A glutamate on one helix of GTP cyclohydrolase 1, from Leptospira biflexa serovar Patoc, was the landmark of this site: two loops of the starting nanobody converged on it. All structures and binding effects here are computed estimates that await testing at the bench.

Target sequence: MENLIEEILKQIGEDPNREGLVKTPNRVKKAYDFLTSGYKADINQLVNGAIFEENTTGMVLVRDIEMYSLCEHHLLPFYGRAHVAYIPNKKIIGISKIPRIVDVFARRLQVQERLTDQIAQAIQETLDPLGVGVVIKAKHLCMMMRGVEKQNSELFTSSLLGLFKTDPTTRSEFLDLIRTGSH

Starting nanobody: EVQLVESGGGLVQAGGSLRLSCAASGFTVSKSQMGWYRQAPGKQRVVVASIYIRGSTEYPDSVKGRFTISRDNAKNTVYLQMNSLKPEDTAVYYCAKENIYKAGQYHWGQGTQVTVSS

Modelled complex:
Amino acid sequence: MENLIEEILKQIGEDPNREGLVKTPNRVKKAYDFLTSGYKADINQLVNGAIFEENTTGMVLVRDIEMYSLCEHHLLPFYGRAHVAYIPNKKIIGISKIPRIVDVFARRLQVQERLTDQIAQAIQETLDPLGVGVVIKAKHLCMMMRGVEKQNSELFTSSLLGLFKTDPTTRSEFLDLIRTGSH
Amino acid sequence: EVQLVESGGGLVQAGGSLRLSCAASGFTVSKSQMGWYRQAPGKQRVVVASIYIRGSTEYPDSVKGRFTISRDNAKNTVYLQMNSLKPEDTAVYYCAKENIYKAGQYHWGQGTQVTVSS
């Protein structure tokens, strides 16, 4: 990777040997190893020992999960908040695992719609809940820095499974809860 | 356990149609991204249709307008309708589900042969 990044620096008109850039190929490699670390994750290991049997019927919501990802079209960031909810069907998960599942999919080259769906699918397959609701609100730096250059535009995406899709009361409760505290 | 069983392949004349079926068990097709892939003799396995959780579909240009992926949630089954078939569509066709727990890993069916004669 480092040699490829050095070539990128040359092709954009820079000198890779100048003091400010001599370490840049290594720093970019380390940054990308982290930002793409979700490809190497194993969600089975992540959730092992954190799934419990409970007969609760209420919605479980972890909202305002900070999310940073890379858009696959330009390798530019998008960032914002993810809100993840499910209605248990005898299984619950340690609540600290939900943000970590979000990070697994966010730390890949992504499309926001796919990121939203993958989180919902992972919760569904892990817990077999009565429903899953996932909403992501994010700003895309490709829109802000180039292209249309819109500073305040946000992309909302949702993935609603089971009761979140079929029951308007469940859906309204979810949407109200994520809106009430939202900035 | 995830299982995928393809059916509906066979011999068909150019310009003809076939409908492939993929019966799924161990997961819910409507709650997963699903796809159809094909592998021609001596070639790499390539995607020919995808259906996403939200129901949207995607096709490469080589089959766009001729192939349609769909699902029947009640039967937990994914279909590939193939119209206006060409000899170059001759391949083994596979139903696929990505393993959501490990990137780059797929659950495959055994495949069904489609042969398009000129």

Numbering runs sequentially along each chain, without an antibody scheme. That glutamate, target Glu125, formed a hydrogen bond with binder Ser32 in CDR1 and a salt bridge with binder Lys97 in CDR3. Each round mutated the baseline, meaning the best nanobody so far.

## Round 1: I53L/Y101F

In CDR2, Ile53 rested against target Asp117 and Gln121. In CDR3, Tyr101 lay against target Ile43 and Asn44 and hydrogen-bonded to Glu125 and Thr126. I53L/Y101F gave a tighter predicted binder, which became the baseline.

Leu53 traded target Gln121 for Leu161, a plausible hydrophobic match. Phe101 lost the hydroxyl's bonds but kept its backbone bond to target Ile43. Either mutation could have supplied the gain.

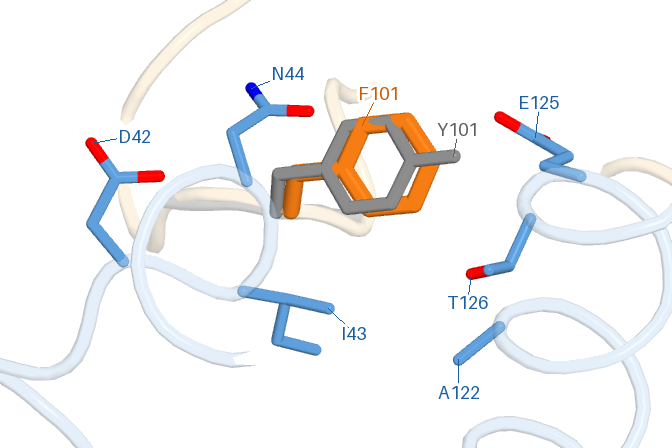
Y101F near target Ile43, Asn44, Glu125 and Thr126, with the old side chain gray, the new one orange and target residues blue. The close-ups each come from a single predicted structure, whose polar contacts are dashed; the description keeps to bonds found in a majority of the models.

## Round 2: Q33I/G104L

Gln33 in CDR1 only grazed target Gln121, and Gly104 in CDR3 had no lasting contact. Q33I/G104L made predicted binding stronger and was carried forward.

Ile33 settled against target Asp117, its backbone bonding to Gln121, while Leu104 reached target Tyr39. Binder Tyr52 and Leu53 gained contacts too, suggesting a better-seated CDR2 despite a lost salt bridge from binder Arg54.

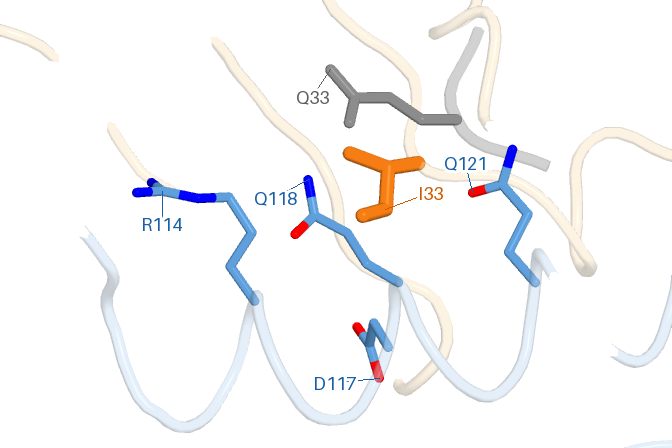
Q33I beside target Arg114, Asp117, Gln118 and Gln121.

## Round 3: K31L/Y52L

Lys31 in CDR1 touched target Gln124, and Tyr52 in CDR2 leaned on target Arg114 and Asp117. With K31L/Y52L, modelled engagement remained about steady, so the baseline stayed.

Leu31 added target Leu161, while Leu52 exchanged target Asp117 for Glu113. Gains and losses may have cancelled.

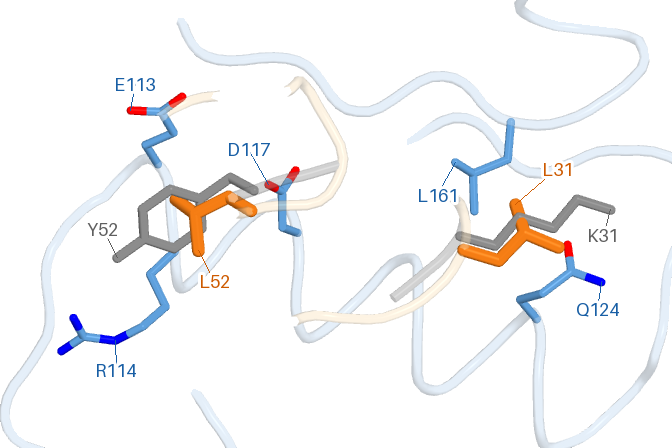
K31L/Y52L with target Glu113, Arg114, Asp117, Gln124 and Leu161.

## Round 4: K31Y/E98Y

Lys31 lay against target Gln124, and Glu98 in CDR3 hydrogen-bonded to target Gln118. Relative to the baseline, K31Y/E98Y made the predicted interaction far weaker and was dropped.

Tyr31 reached target Leu161. Tyr98 bonded to target Arg108 and Gln121 but lost the Gln118 bond. Its bulky ring may have suited this polar spot poorly, though neither mutation was tested alone.

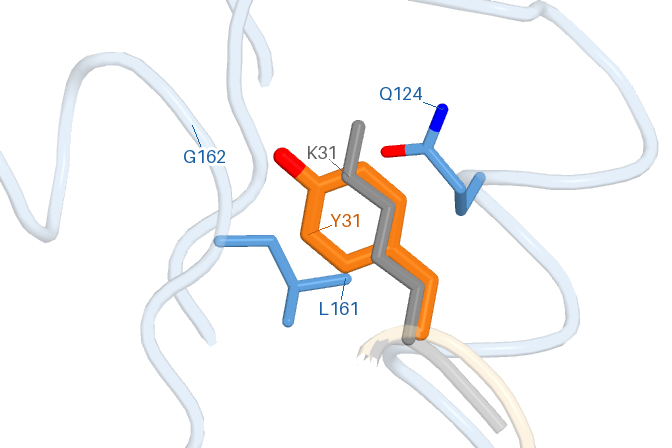
K31Y near target Gln124, Leu161 and Gly162.

## Round 5: I33E/I100V

Ile33 sat against target Asp117, while Ile100 in CDR3 nestled among target Phe105, Gln118, Gln121, Ala122 and Glu125. I33E/I100V was predicted to reduce affinity sharply and was discarded.

Glu33 made only glancing contacts, and Val100 retained just target Gln121 and Glu125. Placing a negative charge near target Asp117 was plausibly costly.

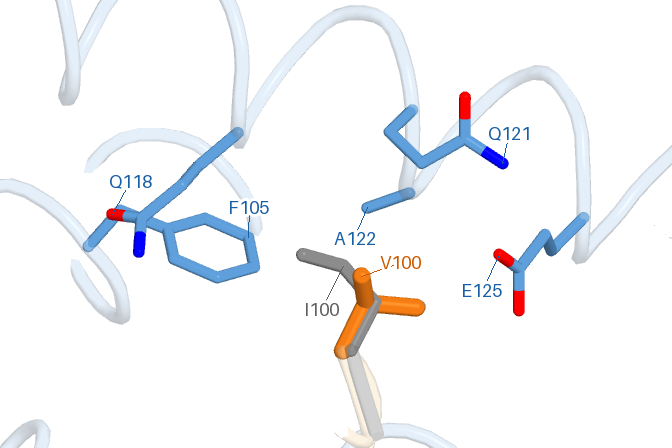
I100V among target Phe105, Gln118, Gln121, Ala122 and Glu125.

## Round 6: L53I/L104G

Leu53 contacted target Asp117 and Leu161, and Leu104 touched target Tyr39. The calculation placed the double reversion L53I/L104G about level with the baseline, which stood.

Ile53 kept its backbone bond to target Asp117, but the two positions let go of target Leu161 and Tyr39. Neither lost contact seemed essential here.

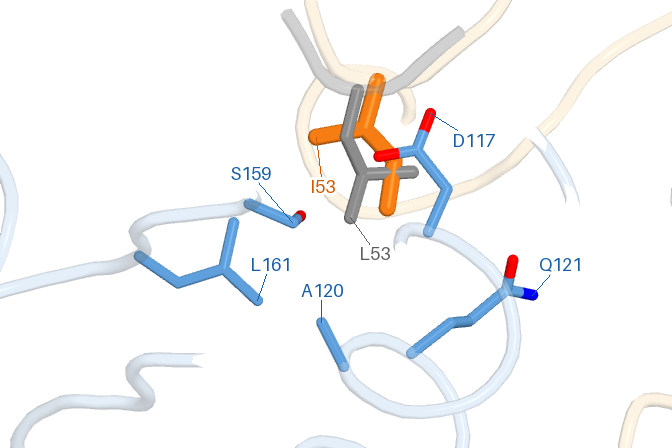
L53I beside target Asp117, Gln121 and Leu161.

## Round 7: I33H/E58L

Ile33 engaged target Asp117 and Gln121, while Glu58 in CDR2 brushed target Arg114. I33H/E58L produced a looser predicted binder and was set aside.

His33 only skimmed target Gln121, and Leu58 found no steady partner. Binder Tyr52 lost its packing and Leu53 its backbone bond, hinting that Ile33 had supported CDR2.

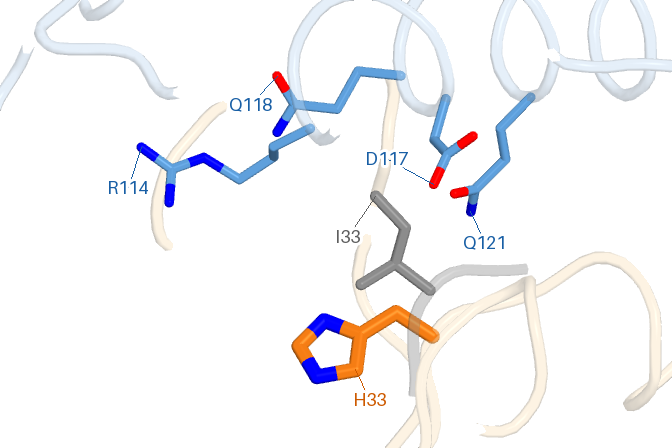
I33H with target Arg114, Asp117, Gln118 and Gln121.

## Round 8: S56Y/K97N

Ser56 in CDR2 hydrogen-bonded to target Glu113, and Lys97 paired with target Glu125. S56Y/K97N made computed binding much weaker and was rejected.

The nanobody could not be placed reliably, leaving no contacts to interpret. Neutral asparagine cannot form a salt bridge, and tyrosine needs far more room than serine, so either could have hurt.

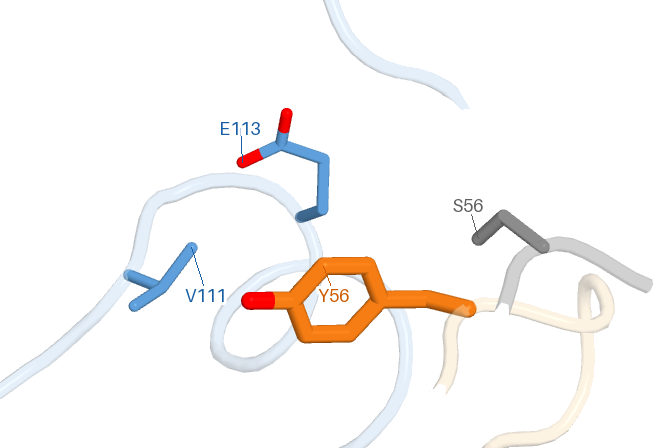
S56Y near target Val111 and Glu113.

## Round 9: K31F/L53I

Lys31 met target Gln124, and Leu53 met target Asp117 and Leu161. The K31F/L53I variant's predicted engagement held roughly steady, leaving the baseline in place.

Phe31 added target Leu161, while Ile53 preserved leucine's contacts. Extra hydrophobic surface at binder position 31 apparently bought little.

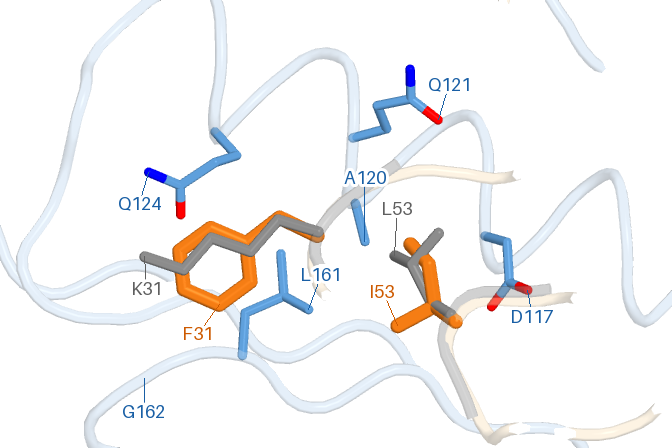
K31F/L53I with target Asp117, Gln121, Gln124 and Leu161.

## Round 10: I33N/L104R

Ile33 contacted target Asp117 and Gln121, and Leu104 rested on target Tyr39. I33N/L104R left the modelled interaction neither clearly stronger nor weaker, and was not adopted.

Both new side chains scarcely reached the target, and binder Tyr52 lost its packing. A regained bond from binder Ser32 to target Glu125 may have compensated.

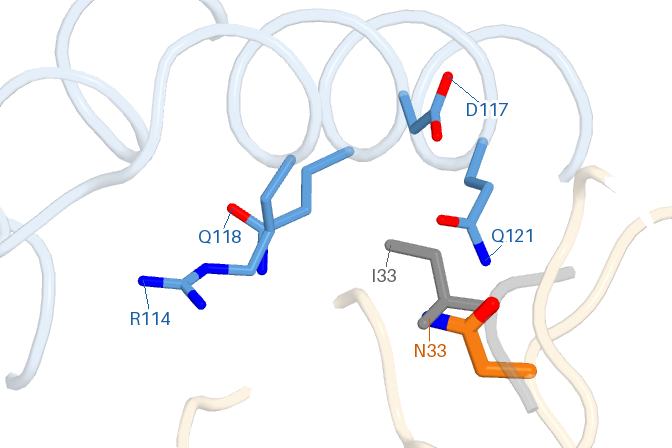
I33N beside target Arg114, Asp117, Gln118 and Gln121.

## Round 11: S32A/I100V

Ser32 grazed target Gln121 and Glu125, while Ile100 occupied the patch around target Phe105 and Ala122. S32A/I100V was predicted to enhance affinity and became the baseline.

Ala32 still made little contact. Unlike in round 5, Val100 held target Phe105 and Ala122, and binder Glu98 gained packing against target Gln118 and a backbone bond to Gln121. The smaller side chains may together have let the loops settle.

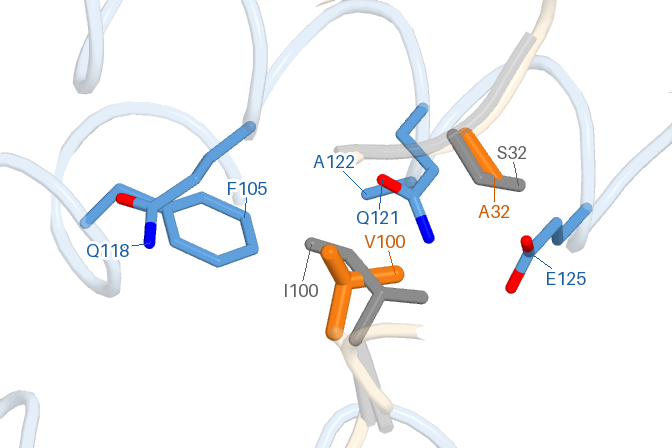
S32A/I100V among target Phe105, Gln121, Ala122 and Glu125.

## Round 12: K31L/L53V

Lys31 still touched target Gln124, and Leu53 spanned target Asp117 and Leu161. The prediction put K31L/L53V far below the baseline, and it was dropped.

Leu31 added target Leu161 and Val53 kept leucine's partners, so their contacts did not explain the drop. Binder Ile33 and Glu98 lost packing, perhaps because the shorter valine shifted the fit.

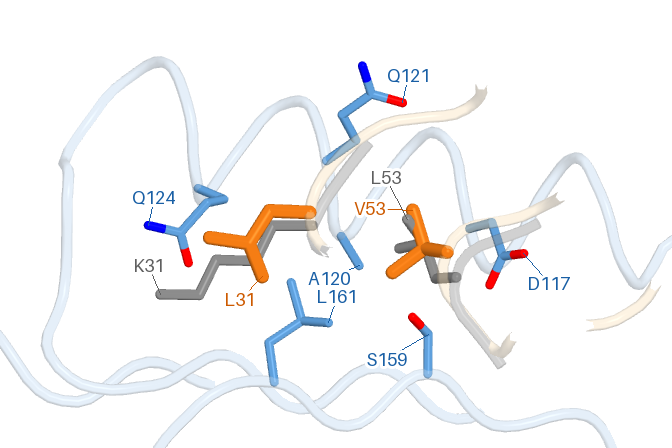
K31L/L53V near target Asp117, Gln124 and Leu161.

## Round 13: K31L/I33N

Lys31 bordered target Gln124, and Ile33 lay against target Asp117 and Gln118. K31L/I33N yielded a looser binder in the model, so the baseline held.

Leu31 again reached target Leu161, but Asn33 lost isoleucine's contacts, and binder Leu53 and Glu98 lost hydrogen bonds. The compensating serine bond of round 10 was unavailable to binder Ala32, which might explain the difference.

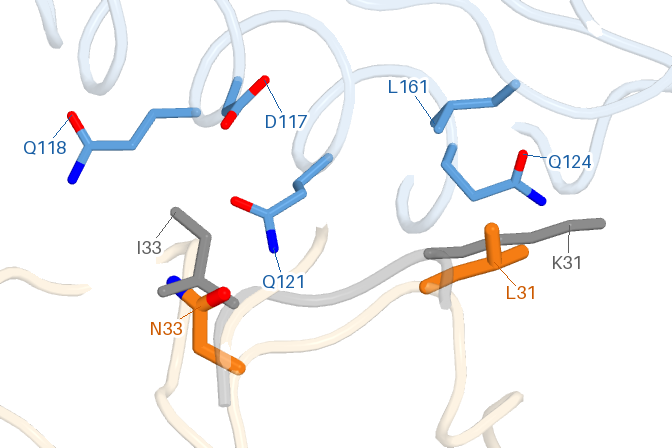
K31L/I33N with target Asp117, Gln118, Gln121, Gln124 and Leu161.

## Round 14: K31Q/Y52W

Lys31 contacted target Gln124, and Tyr52 leaned on target Arg114. K31Q/Y52W made little difference to predicted binding and was not kept.

Trp52 spread onto target Glu113 and Asp117. Gln31 gained target Leu161 as binder Leu53 lost it, so contact may have been redistributed more than improved.

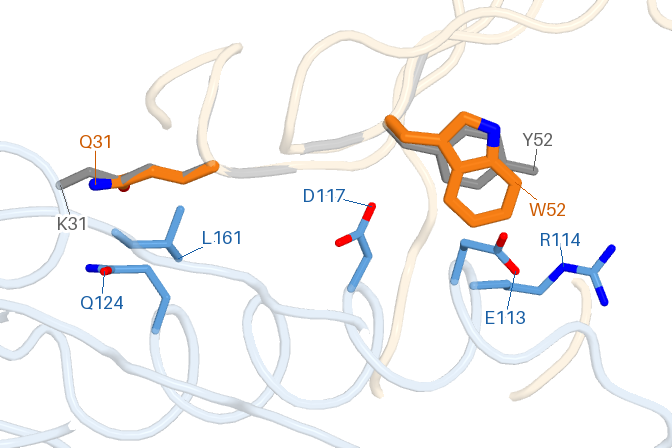
K31Q/Y52W beside target Glu113, Arg114, Asp117, Gln124 and Leu161.

## Round 15: A32S/L53I

Ala32 brushed target Gln121 and Glu125, while Leu53 touched target Asp117 and Leu161. With A32S/L53I, predicted engagement faded, and the baseline remained.

Ser32 gained nothing, and Ile53 lost target Leu161. Since L53I had appeared in two neutral pairs, alanine may have been preferable at binder position 32, though no variant isolated it.

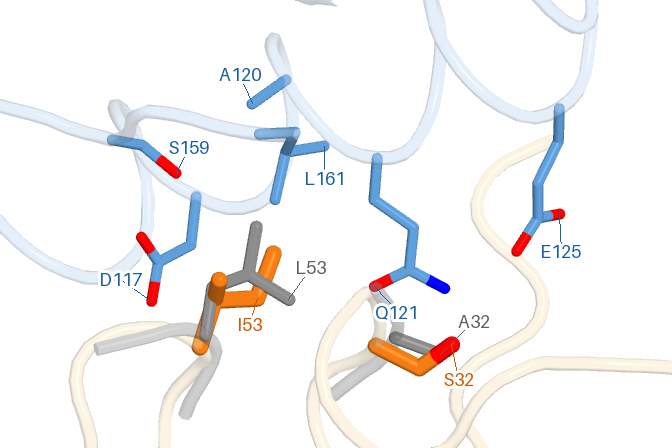
A32S/L53I near target Asp117, Gln121, Glu125 and Leu161.

## What the predictions favored

The best design came from round 11 and carried S32A/Q33I/I53L/I100V/Y101F/G104L. It had a confidently modelled interface and far stronger predicted binding than the start.

Final nanobody: EVQLVESGGGLVQAGGSLRLSCAASGFTVSKAIMGWYRQAPGKQRVVVASIYLRGSTEYPDSVKGRFTISRDNAKNTVYLQMNSLKPEDTAVYYCAKENVFKALQYHWGQGTQVTVSS

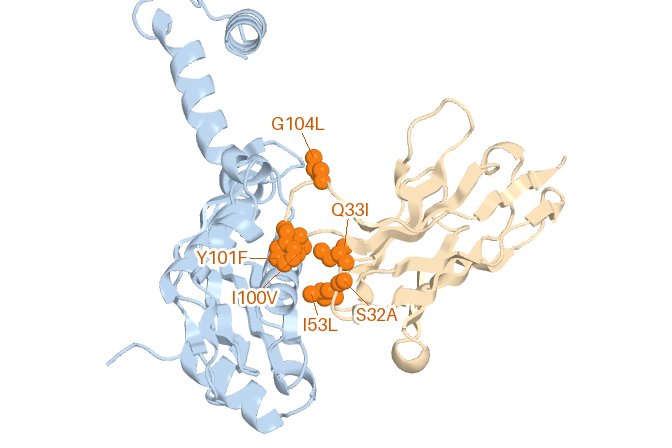
The final complex, with the target pale blue, the binder pale orange and side chains that differ from the start as orange spheres.

In CDR3, the predictions favored a compact hydrophobic Val100 against target Phe105 and Ala122, and an aromatic Phe101 beside target Ile43. Polar partners surrounded them: binder Lys97, Glu98 and Lys102 met target Glu125, Gln118 and Asp42, respectively. In the other loops, they favored a small Ala32, with aliphatic Ile33 and Leu53 forming backbone bonds to target Gln121 and Asp117.

Binder positions 52 and 104 appeared tolerant, and reaching target Leu161 from binder position 31 never accompanied a predicted gain. Because mutations came in pairs, individual blame remains an inference. Still, the predictions argued against an acid at binder position 33, valine at 53, bulky rings at 56 or 98, and giving up the positive charge at 97.